# Side-chain swaps in a minibinder against an oomycete SCP domain

The target, an SCP domain-containing protein from Oomycota, offers a site built largely of loops, where acidic side chains and exposed backbone lie beside aromatic and aliphatic patches. A binder must cover the nonpolar surface without leaving polar groups stranded. All structures and binding effects here are computational predictions, with no experimental measurements behind them.

Target sequence: MTPIPDATNSPTQYEITPPPTDNTAEYDATAPADNNAAQNDDGVDPVTCLAAHNKVRAAVGVPALTWDASLAAKGVSWAQHMEDLNFFDHNTPGQDDSQMNNLYSGTSCLDAVAAFESEKSMFPADHIVREENYIDYGHYSMMVWRTTTRVGCGRGATKNLVCYYEEPGNVVGEVAY

Starting binder sequence: MLAEIETKDGIYRIYQSKDGKYLVSPIPKDGMPEYDYPYVFFKITEKKFKKLPKKVQEVVKKLKK

Backbone model:
Amino acid sequence: MTPIPDATNSPTQYEITPPPTDNTAEYDATAPADNNAAQNDDGVDPVTCLAAHNKVRAAVGVPALTWDASLAAKGVSWAQHMEDLNFFDHNTPGQDDSQMNNLYSGTSCLDAVAAFESEKSMFPADHIVREENYIDYGHYSMMVWRTTTRVGCGRGATKNLVCYYEEPGNVVGEVAY
Amino acid sequence: MLAEIETKDGIYRIYQSKDGKYLVSPIPKDGMPEYDYPYVFFKITEKKFKKLPKKVQEVVKKLKK
Repeated sequence: MTPIPDATNSPTQYEITPPPTDNTAEYDATAPADNNAAQNDDGVDPVTCLAAHNKVRAAVGVPALTWDASLAAKGVSWAQHMEDLNFFDHNTPGQDDSQMNNLYSGTSCLDAVAAFESEKSMFPADHIVREENYIDYGHYSMMVWRTTTRVGCGRGATKNLVCYYEEPGNVVGEVAY
Repeated sequence: MLAEIETKDGIYRIYQSKDGKYLVSPIPKDGMPEYDYPYVFFKITEKKFKKLPKKVQEVVKKLKK
């Protein structure tokens, strides 16, 4: 299940065990995927992909994300799975683990972030996600969700890129920022 | 995902959050824009429940039993 944890109830106390500072905080944010590129020879560059996300987030005053290599690996796996089976969906029936993601029909993270950001002009001024209009801006609001702390993106060989976000946002009725 | 319900108006997916609340994620009837559709969740409040298609309501009732 991809439960939307109640994002409004995930203050810092739900971060309980933020990644240990030793091996995730300062170095994984820069380049962990370089050694994992052997499993995807055209893999997403974590440094530039994270920077693109955080530029958009800084523009609206929300905290920067950190890169999560496990989310990126999940993104690679899902993107390739969709290519292999020729479908396009956030998950499949019976899949129990449905973390929040954005899908992009293309393989460049920078292009994906730009496409998601282009939806900003459609986001209402009160920044509340709503049932009647989320289609117009929902990729953007997910990318800038104020309580989300981690991102990881992965691409398939030729068609798709998937970004996973944790903690999940995009809860209808709640404010993104 | 606890359930997926196809209706004439689209597909509805039902989830349960870690705190036990039920959530619904609607999938647009006319499908995916060329680049994707946004992924959102609704909390199933009493007001939201009444707006769901009857087929979806019946599934939610069974899950809550």

The 65-residue binder engages mainly through a loop. Its P38 rests against target Y134, I135, G138 and H139, and its F41 backbone hydrogen-bonds to that of target N170 and V172. Every swap below is in the binder, and each variant is compared with the working design, the best so far.

## 1. K18R/M32F/Y39M/F42W

Binder K18 has no steady contact, M32 touches target D89, and F42 lies on target E131 and V172. Binder Y39 meets target H90 and M100 and hydrogen-bonds to N91. Once these swaps are made, the predicted interaction is strengthened, and the variant becomes the working design.

The pose shifts. M39 trades the hydrogen bond for contact with target N101, R18 reaches target E166 despite nearby R150, and F32 and W42 keep their predecessors' partners. Flexible methionine and larger rings may fit better, though no swap is isolated.

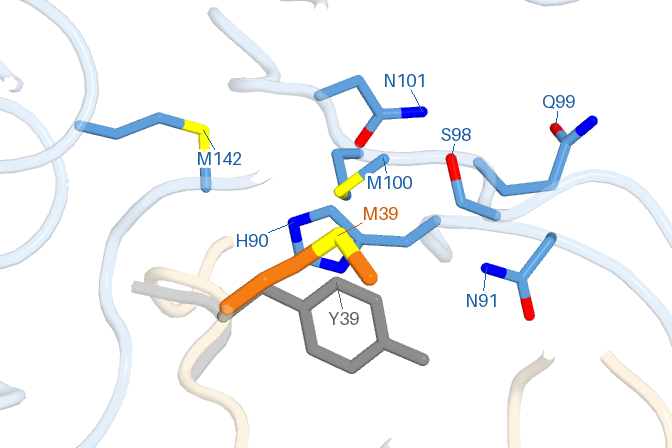
Y39M near target H90, N91, M100 and N101, with the old side chain gray, the new one orange and target residues blue. These views use one predicted model apiece and draw its polar contacts as dashes; the description keeps to bonds found in a majority of the models.

## 2. S17H/R18M/E34K/Y37R

Binder S17 grazes target S98 and P168, R18 touches target E166, and E34 is free. Binder Y37 lies against target H90 and hydrogen-bonds to it through the backbone. Think of this set as a predicted downgrade to binding.

No reliable pose emerges, so the new contacts are unknown. Replacing an aromatic ring with a charge in the binding loop is one plausible cause.

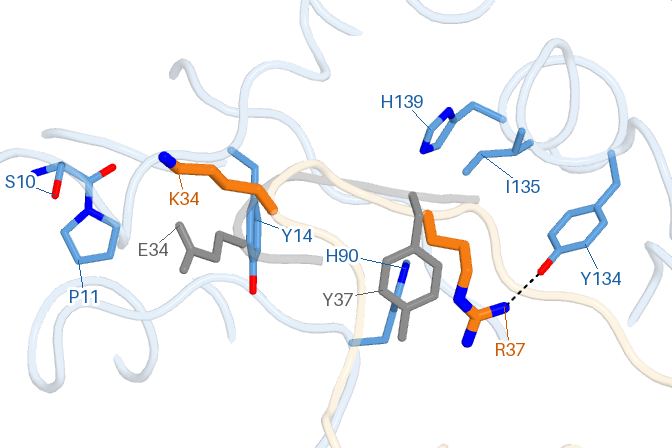
Y37R and E34K near target H90, Y134, I135 and H139.

## 3. D30N/E34N/Y35L/Y37R

Binder D30 and E34 lack steady partners, Y35 brushes target F88, and Y37 sits against target H90. The predicted outcome is a large loss of affinity.

Again the binder cannot be placed with confidence. Y37R is shared with variant 2, which makes it a suspect without proving it responsible.

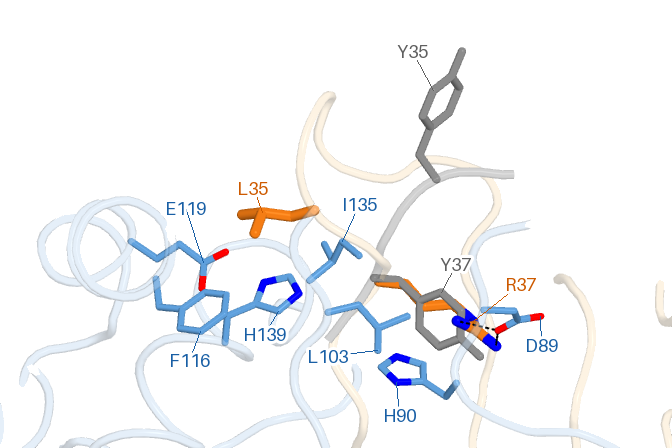
Y37R and Y35L near target D89, H90, L103 and H139.

## 4. R18E/P26R/F32D/P38G

Binder R18 touches target E166, P26 skims target Y134, F32 covers target D89, and P38 nests against the target's Y134–H139 helix. With these swaps, the binder is expected to bind less tightly.

The pose is uncertain. Glycine would remove proline's rigidity and nonpolar surface, while E18 and D32 would bring negative charge toward target acids.

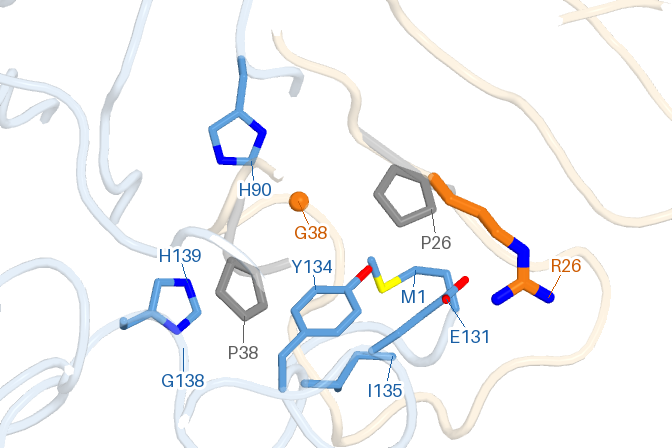
P38G and P26R near target Y134, I135, G138 and H139, with the variant laid onto the earlier design's pose.

## 5. L2Y/Y35Q

Binder L2 has no steady partner, and Y35 only brushes target F88. The pair leaves a weaker predicted binder.

Y2 grazes target G94 and D97, and Q35 still brushes target F88. These marginal contacts do not explain the loss.

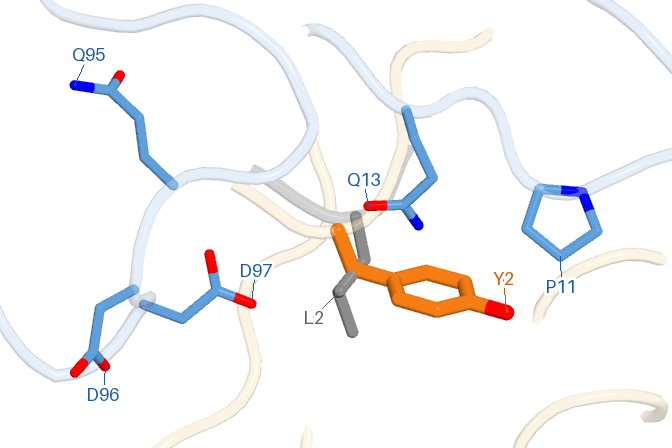
L2Y near target Q95, D96 and D97.

## 6. G31N/P33L/M39R/F41L

Binder G31 is free, P33 skims target F88, M39 meets target H90, M100 and N101, and F41 rests on target M100. Grafting these swaps onto the working design loosens its modelled grip.

In a shifted pose, L41 adds target P168 and V171, but R39 loses target N101 and the binder's N-terminus leaves target T92–G94. N31 and L33 make no steady contact. A charge beside the target's nonpolar M100 may be costly.

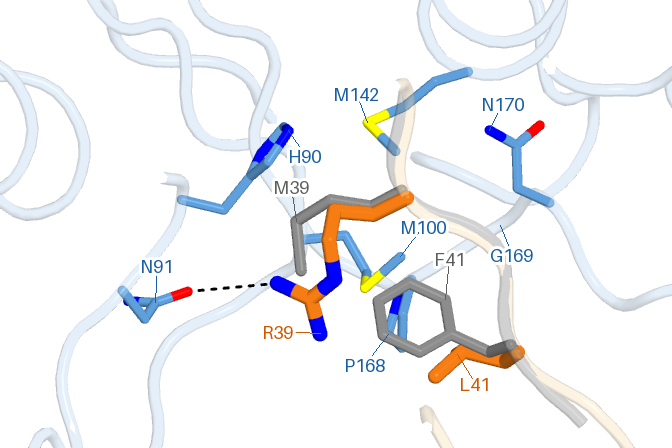
M39R and F41L near target H90, M100, P168 and N170.

## 7. R13N/P26H/Y35P/F41A

Binder R13 forms a salt bridge with target D89, while P26 and Y35 lightly touch target Y134 and F88, respectively. Binder F41 rests on target M100. Once the swaps are made, the computed interaction is strengthened, and all four are carried forward.

The salt bridge disappears, H26 makes no steady contact, and P35 still grazes target F88. A41 gives up target M100 but keeps the backbone pairing with N170 and V172. As the pose shifts, binder Y15 reaches target P168 and binder R18 reaches target E167. The smaller alanine may permit this reseating, although its share is unresolved.

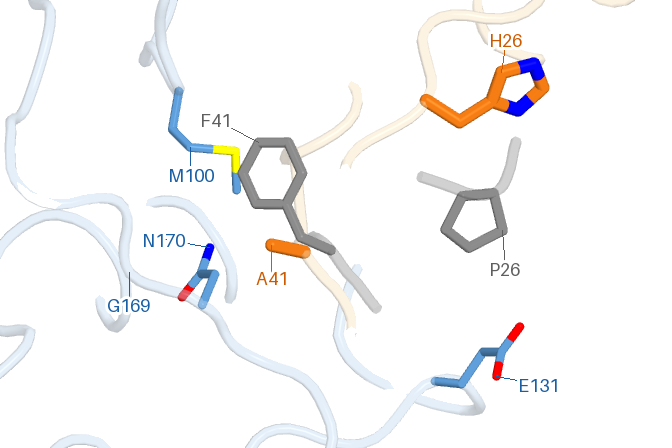
F41A and P26H near target M100, E131, G169 and N170.

## 8. L23P/P28M

Both positions lie in the binder's third strand, where L23 contacts target V171 and P28 has no steady partner. Think of this pair as a severe downgrade to predicted binding.

No dependable pose is found. Proline lacks a backbone NH, so P23 could disrupt the strand as well as remove leucine's nonpolar contact.

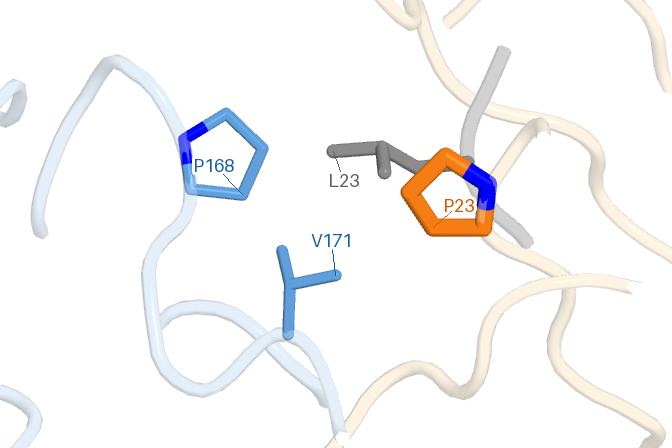
L23P near target P168 and V171.

## 9. D9E/S17T

Neither D9, in a binder loop, nor S17, in its second strand, steadily touches the target. The predicted outcome is a gain of affinity, and this variant becomes the working design.

E9 remains free, and T17 just reaches target E167. The contacts explain little, though threonine's preference for strands may help.

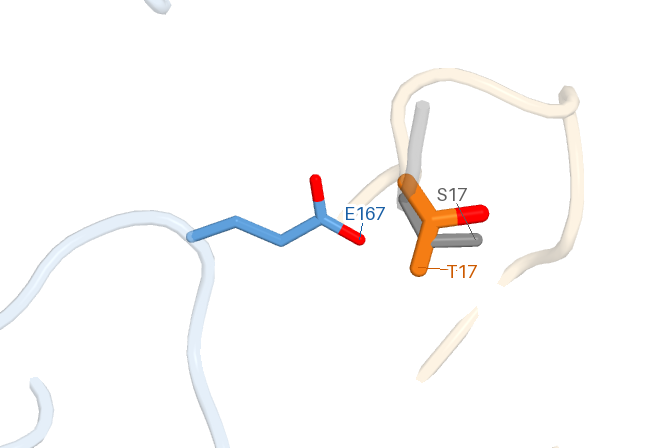
S17T near target E167, with the old binder laid onto the new pose.

## 10. K8E/G31D/P38N/A41P

Binder K8 is free, G31 grazes target D89, P38 fits against the target's Y134–H139 helix, and A41 pairs with the backbone of target N170 and V172. With these swaps, the binder is expected to bind far less tightly.

Its placement is unreliable. P41 cannot donate a backbone hydrogen bond, N38 puts a polar group at a largely nonpolar patch, and D31 could repel target D89. Any of these might contribute.

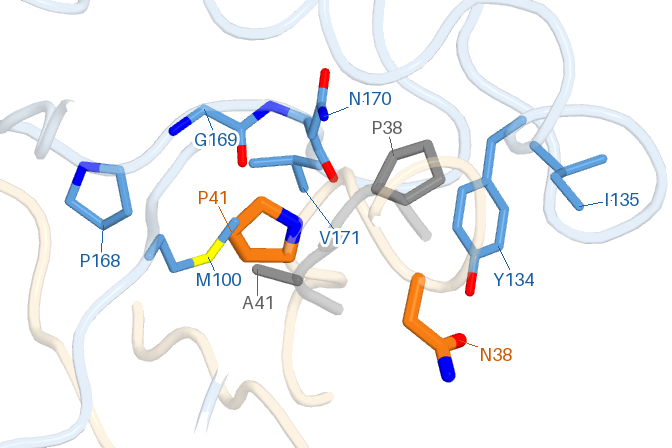
A41P and P38N near target Y134, I135, N170 and V171, with the variant laid onto the earlier design's pose.

## 11. L2Q/E6R/Y15L/A41R

Binder L2 and E6 skim target T12 and G94, respectively, Y15 lies on target P168, and A41 contributes backbone pairing. The set leaves a much weaker predicted binder.

Q2 and R6 remain marginal, and L15 keeps target P168. R41 retains the pairing, hydrogen-bonds to the target D97 backbone and contacts S98, M100 and P168. However, the pose shifts and binder W42 loses target E131. Arginine's added contacts may not repay its bulk and burial.

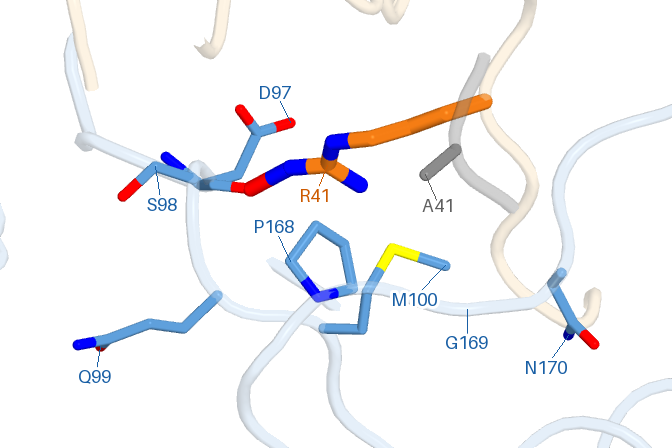
A41R near target D97, S98, M100 and P168.

## 12. L2V/E4R/Q16N/P35S

Binder L2 brushes target T12, E4 contacts target D96, Q16 is free, and P35 lightly touches target F88, D89 and L103. Grafting these swaps onto the working design loosens its predicted grip.

The pose moves, and R4 hydrogen-bonds to the target T92 backbone, while V2, N16 and S35 have no steady partners. Losing proline may leave the binding loop less well organized.

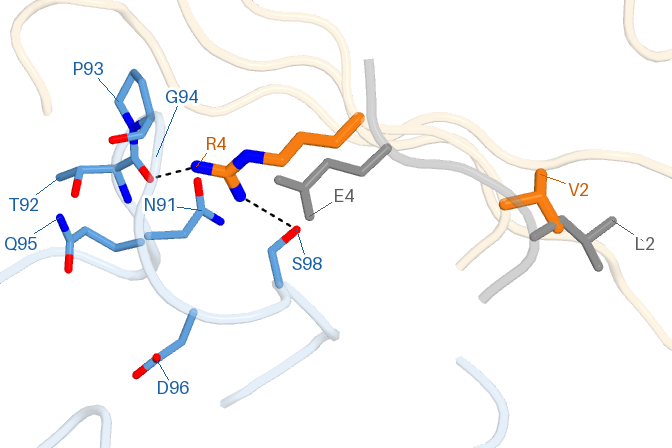
E4R and L2V near target T92, G94 and D96.

## 13. Q16K/D36N/K47E/K48V

Binder Q16, K47 and K48 have no steady contacts at this stage. Binder D36 lies against target F88 and hydrogen-bonds through its backbone to target H139. Once these swaps are made, the modelled interaction is strengthened, and they enter the working design.

N36 keeps those contacts and adds a side-chain hydrogen bond to target H139, while the other new residues stay free. The pose shifts, and binder K21 replaces K43 in a salt bridge with target E174. A neutral amide may suit this aromatic patch better than a carboxylate, though D36N is not tested alone.

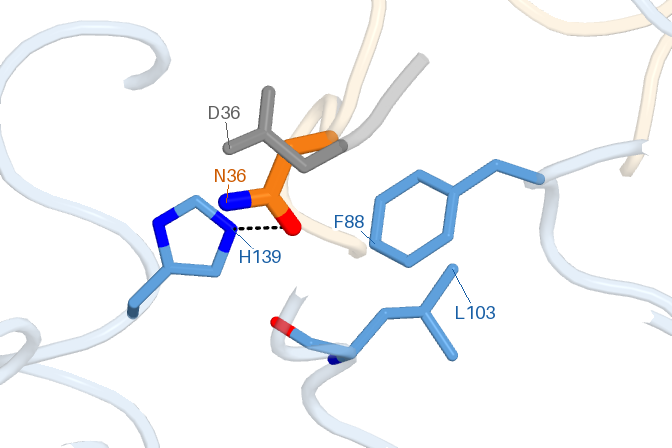
D36N near target F88, L103 and H139, with the old binder laid onto the new pose.

## 14. A3G/R18A/S25D/V40A

Binder A3 is free, and S25 grazes target M100. Binder R18 now forms a salt bridge with target E167 and hydrogen-bonds to the T147 backbone, while binder V40 contacts target Y134, N170 and V172. Think of this set as a downgrade to computed binding.

In the shifted pose, A18 only skims target E167, A40 keeps just target Y134, and G3 and D25 add nothing. Shortening two engaged side chains probably outweighs the restored bridge from binder K43 to target E174.

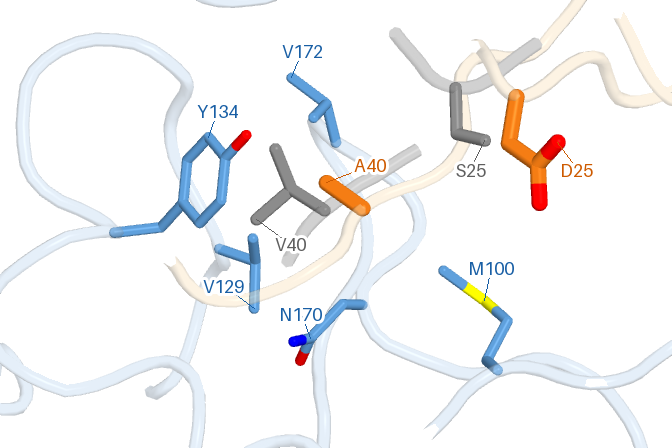
V40A and S25D near target M100, Y134, N170 and V172.

## 15. E4L/E6W/E34Y/M39S

Binder E4 and E34 brush target Q95 and I135, respectively, E6 is free, and M39 lies against target H90 and M100. The predicted outcome is a loss of affinity.

L4, W6 and Y34 all gain contact with the target. S39 hydrogen-bonds to the target N101 backbone but loses H90, and the pose shifts, breaking the bridge from binder K21 to target E174. Peripheral gains may not compensate for a smaller central side chain.

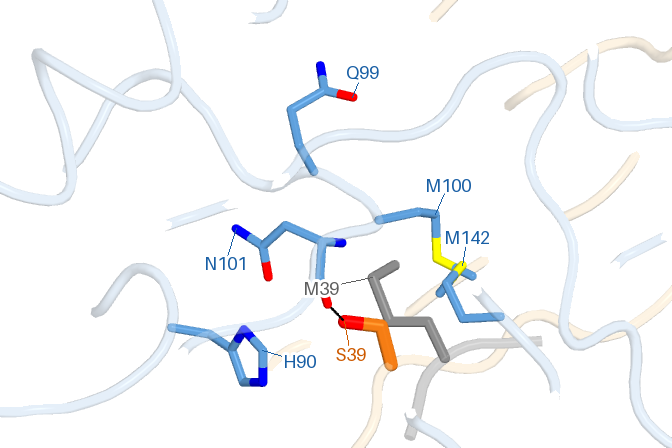
M39S near target H90, M100 and N101.

## 16. E4S/D30G

Binder E4 barely reaches target Q95, and D30 has no steady partner. With this pair, the binder is expected to bind about as tightly, and the working design stays unchanged.

S4 grazes target D96 and G30 grazes target D89, consistent with both positions being peripheral.

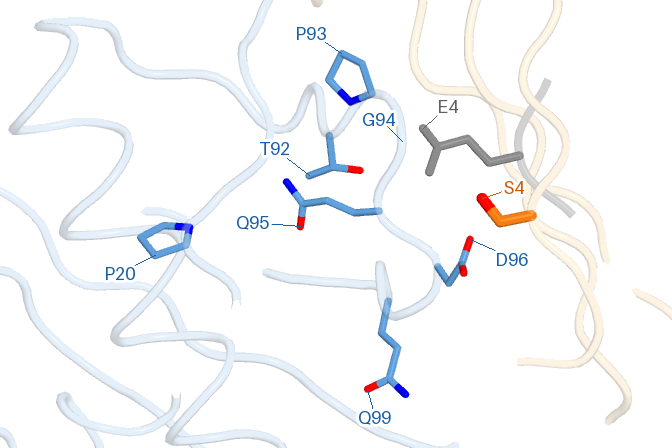
E4S near target G94, Q95 and D96.

## 17. D30V/V40I

Binder D30 is free, and V40 sits against target Y134, N170 and V172. The pair leaves a roughly equal predicted binder and is not carried forward.

V30 stays free, and I40 keeps valine's partners despite a shift in pose. This patch appears to accept either branched side chain.

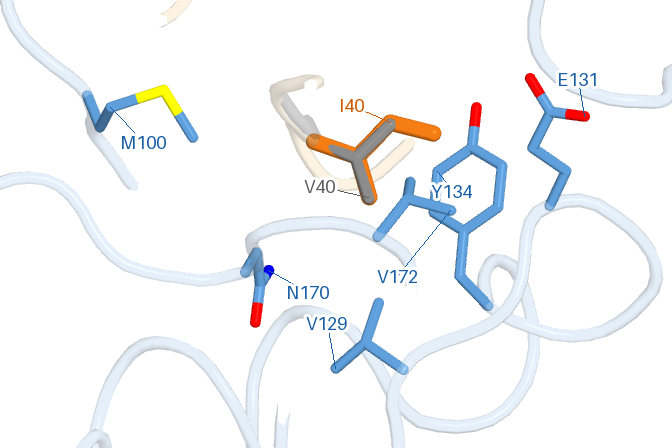
V40I near target Y134, N170 and V172.

## What this target wants from a binder

The best design is variant 13, which accumulates the swaps of variants 1, 7, 9 and 13. Its interface is modelled with confidence, and its predicted binding is far better than that of the starting design.

Final binder sequence: MLAEIETKEGIYNIYKTRDGKYLVSHIPKDGFPEPNYPMVAWKITEEVFKKLPKKVQEVVKKLKK

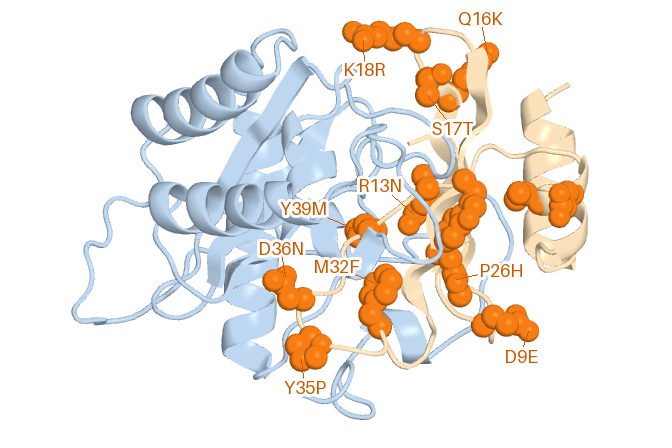
The final complex, with the target pale blue, the binder pale orange and side chains that differ from the start as orange spheres.

Because swaps come in groups, individual preferences are inferences. The predictions favor an interface carried by binder positions 36–42. They favor a neutral amide at 36 for target H139, an aromatic ring at 37 and proline at 38 against the target's Y134–H139 helix, and methionine at 39 against target H90 and M100. Position 40 suits valine or isoleucine, 41 a small residue able to pair with the backbone of target N170 and V172, and 42 an aromatic ring over target E131 and V172.

Around this loop, the predictions favor binder F32 against target D89 and H90, binder Y15 and L23 against target P168, and binder R18 and K21 opposite target E167 and E174. They disfavor variants with proline at 23 or 41, arginine at 37, 39 or 41, a replacement for P38, or much shorter side chains at 18, 39 or 40. Extra contacts alone do not ensure better predicted binding.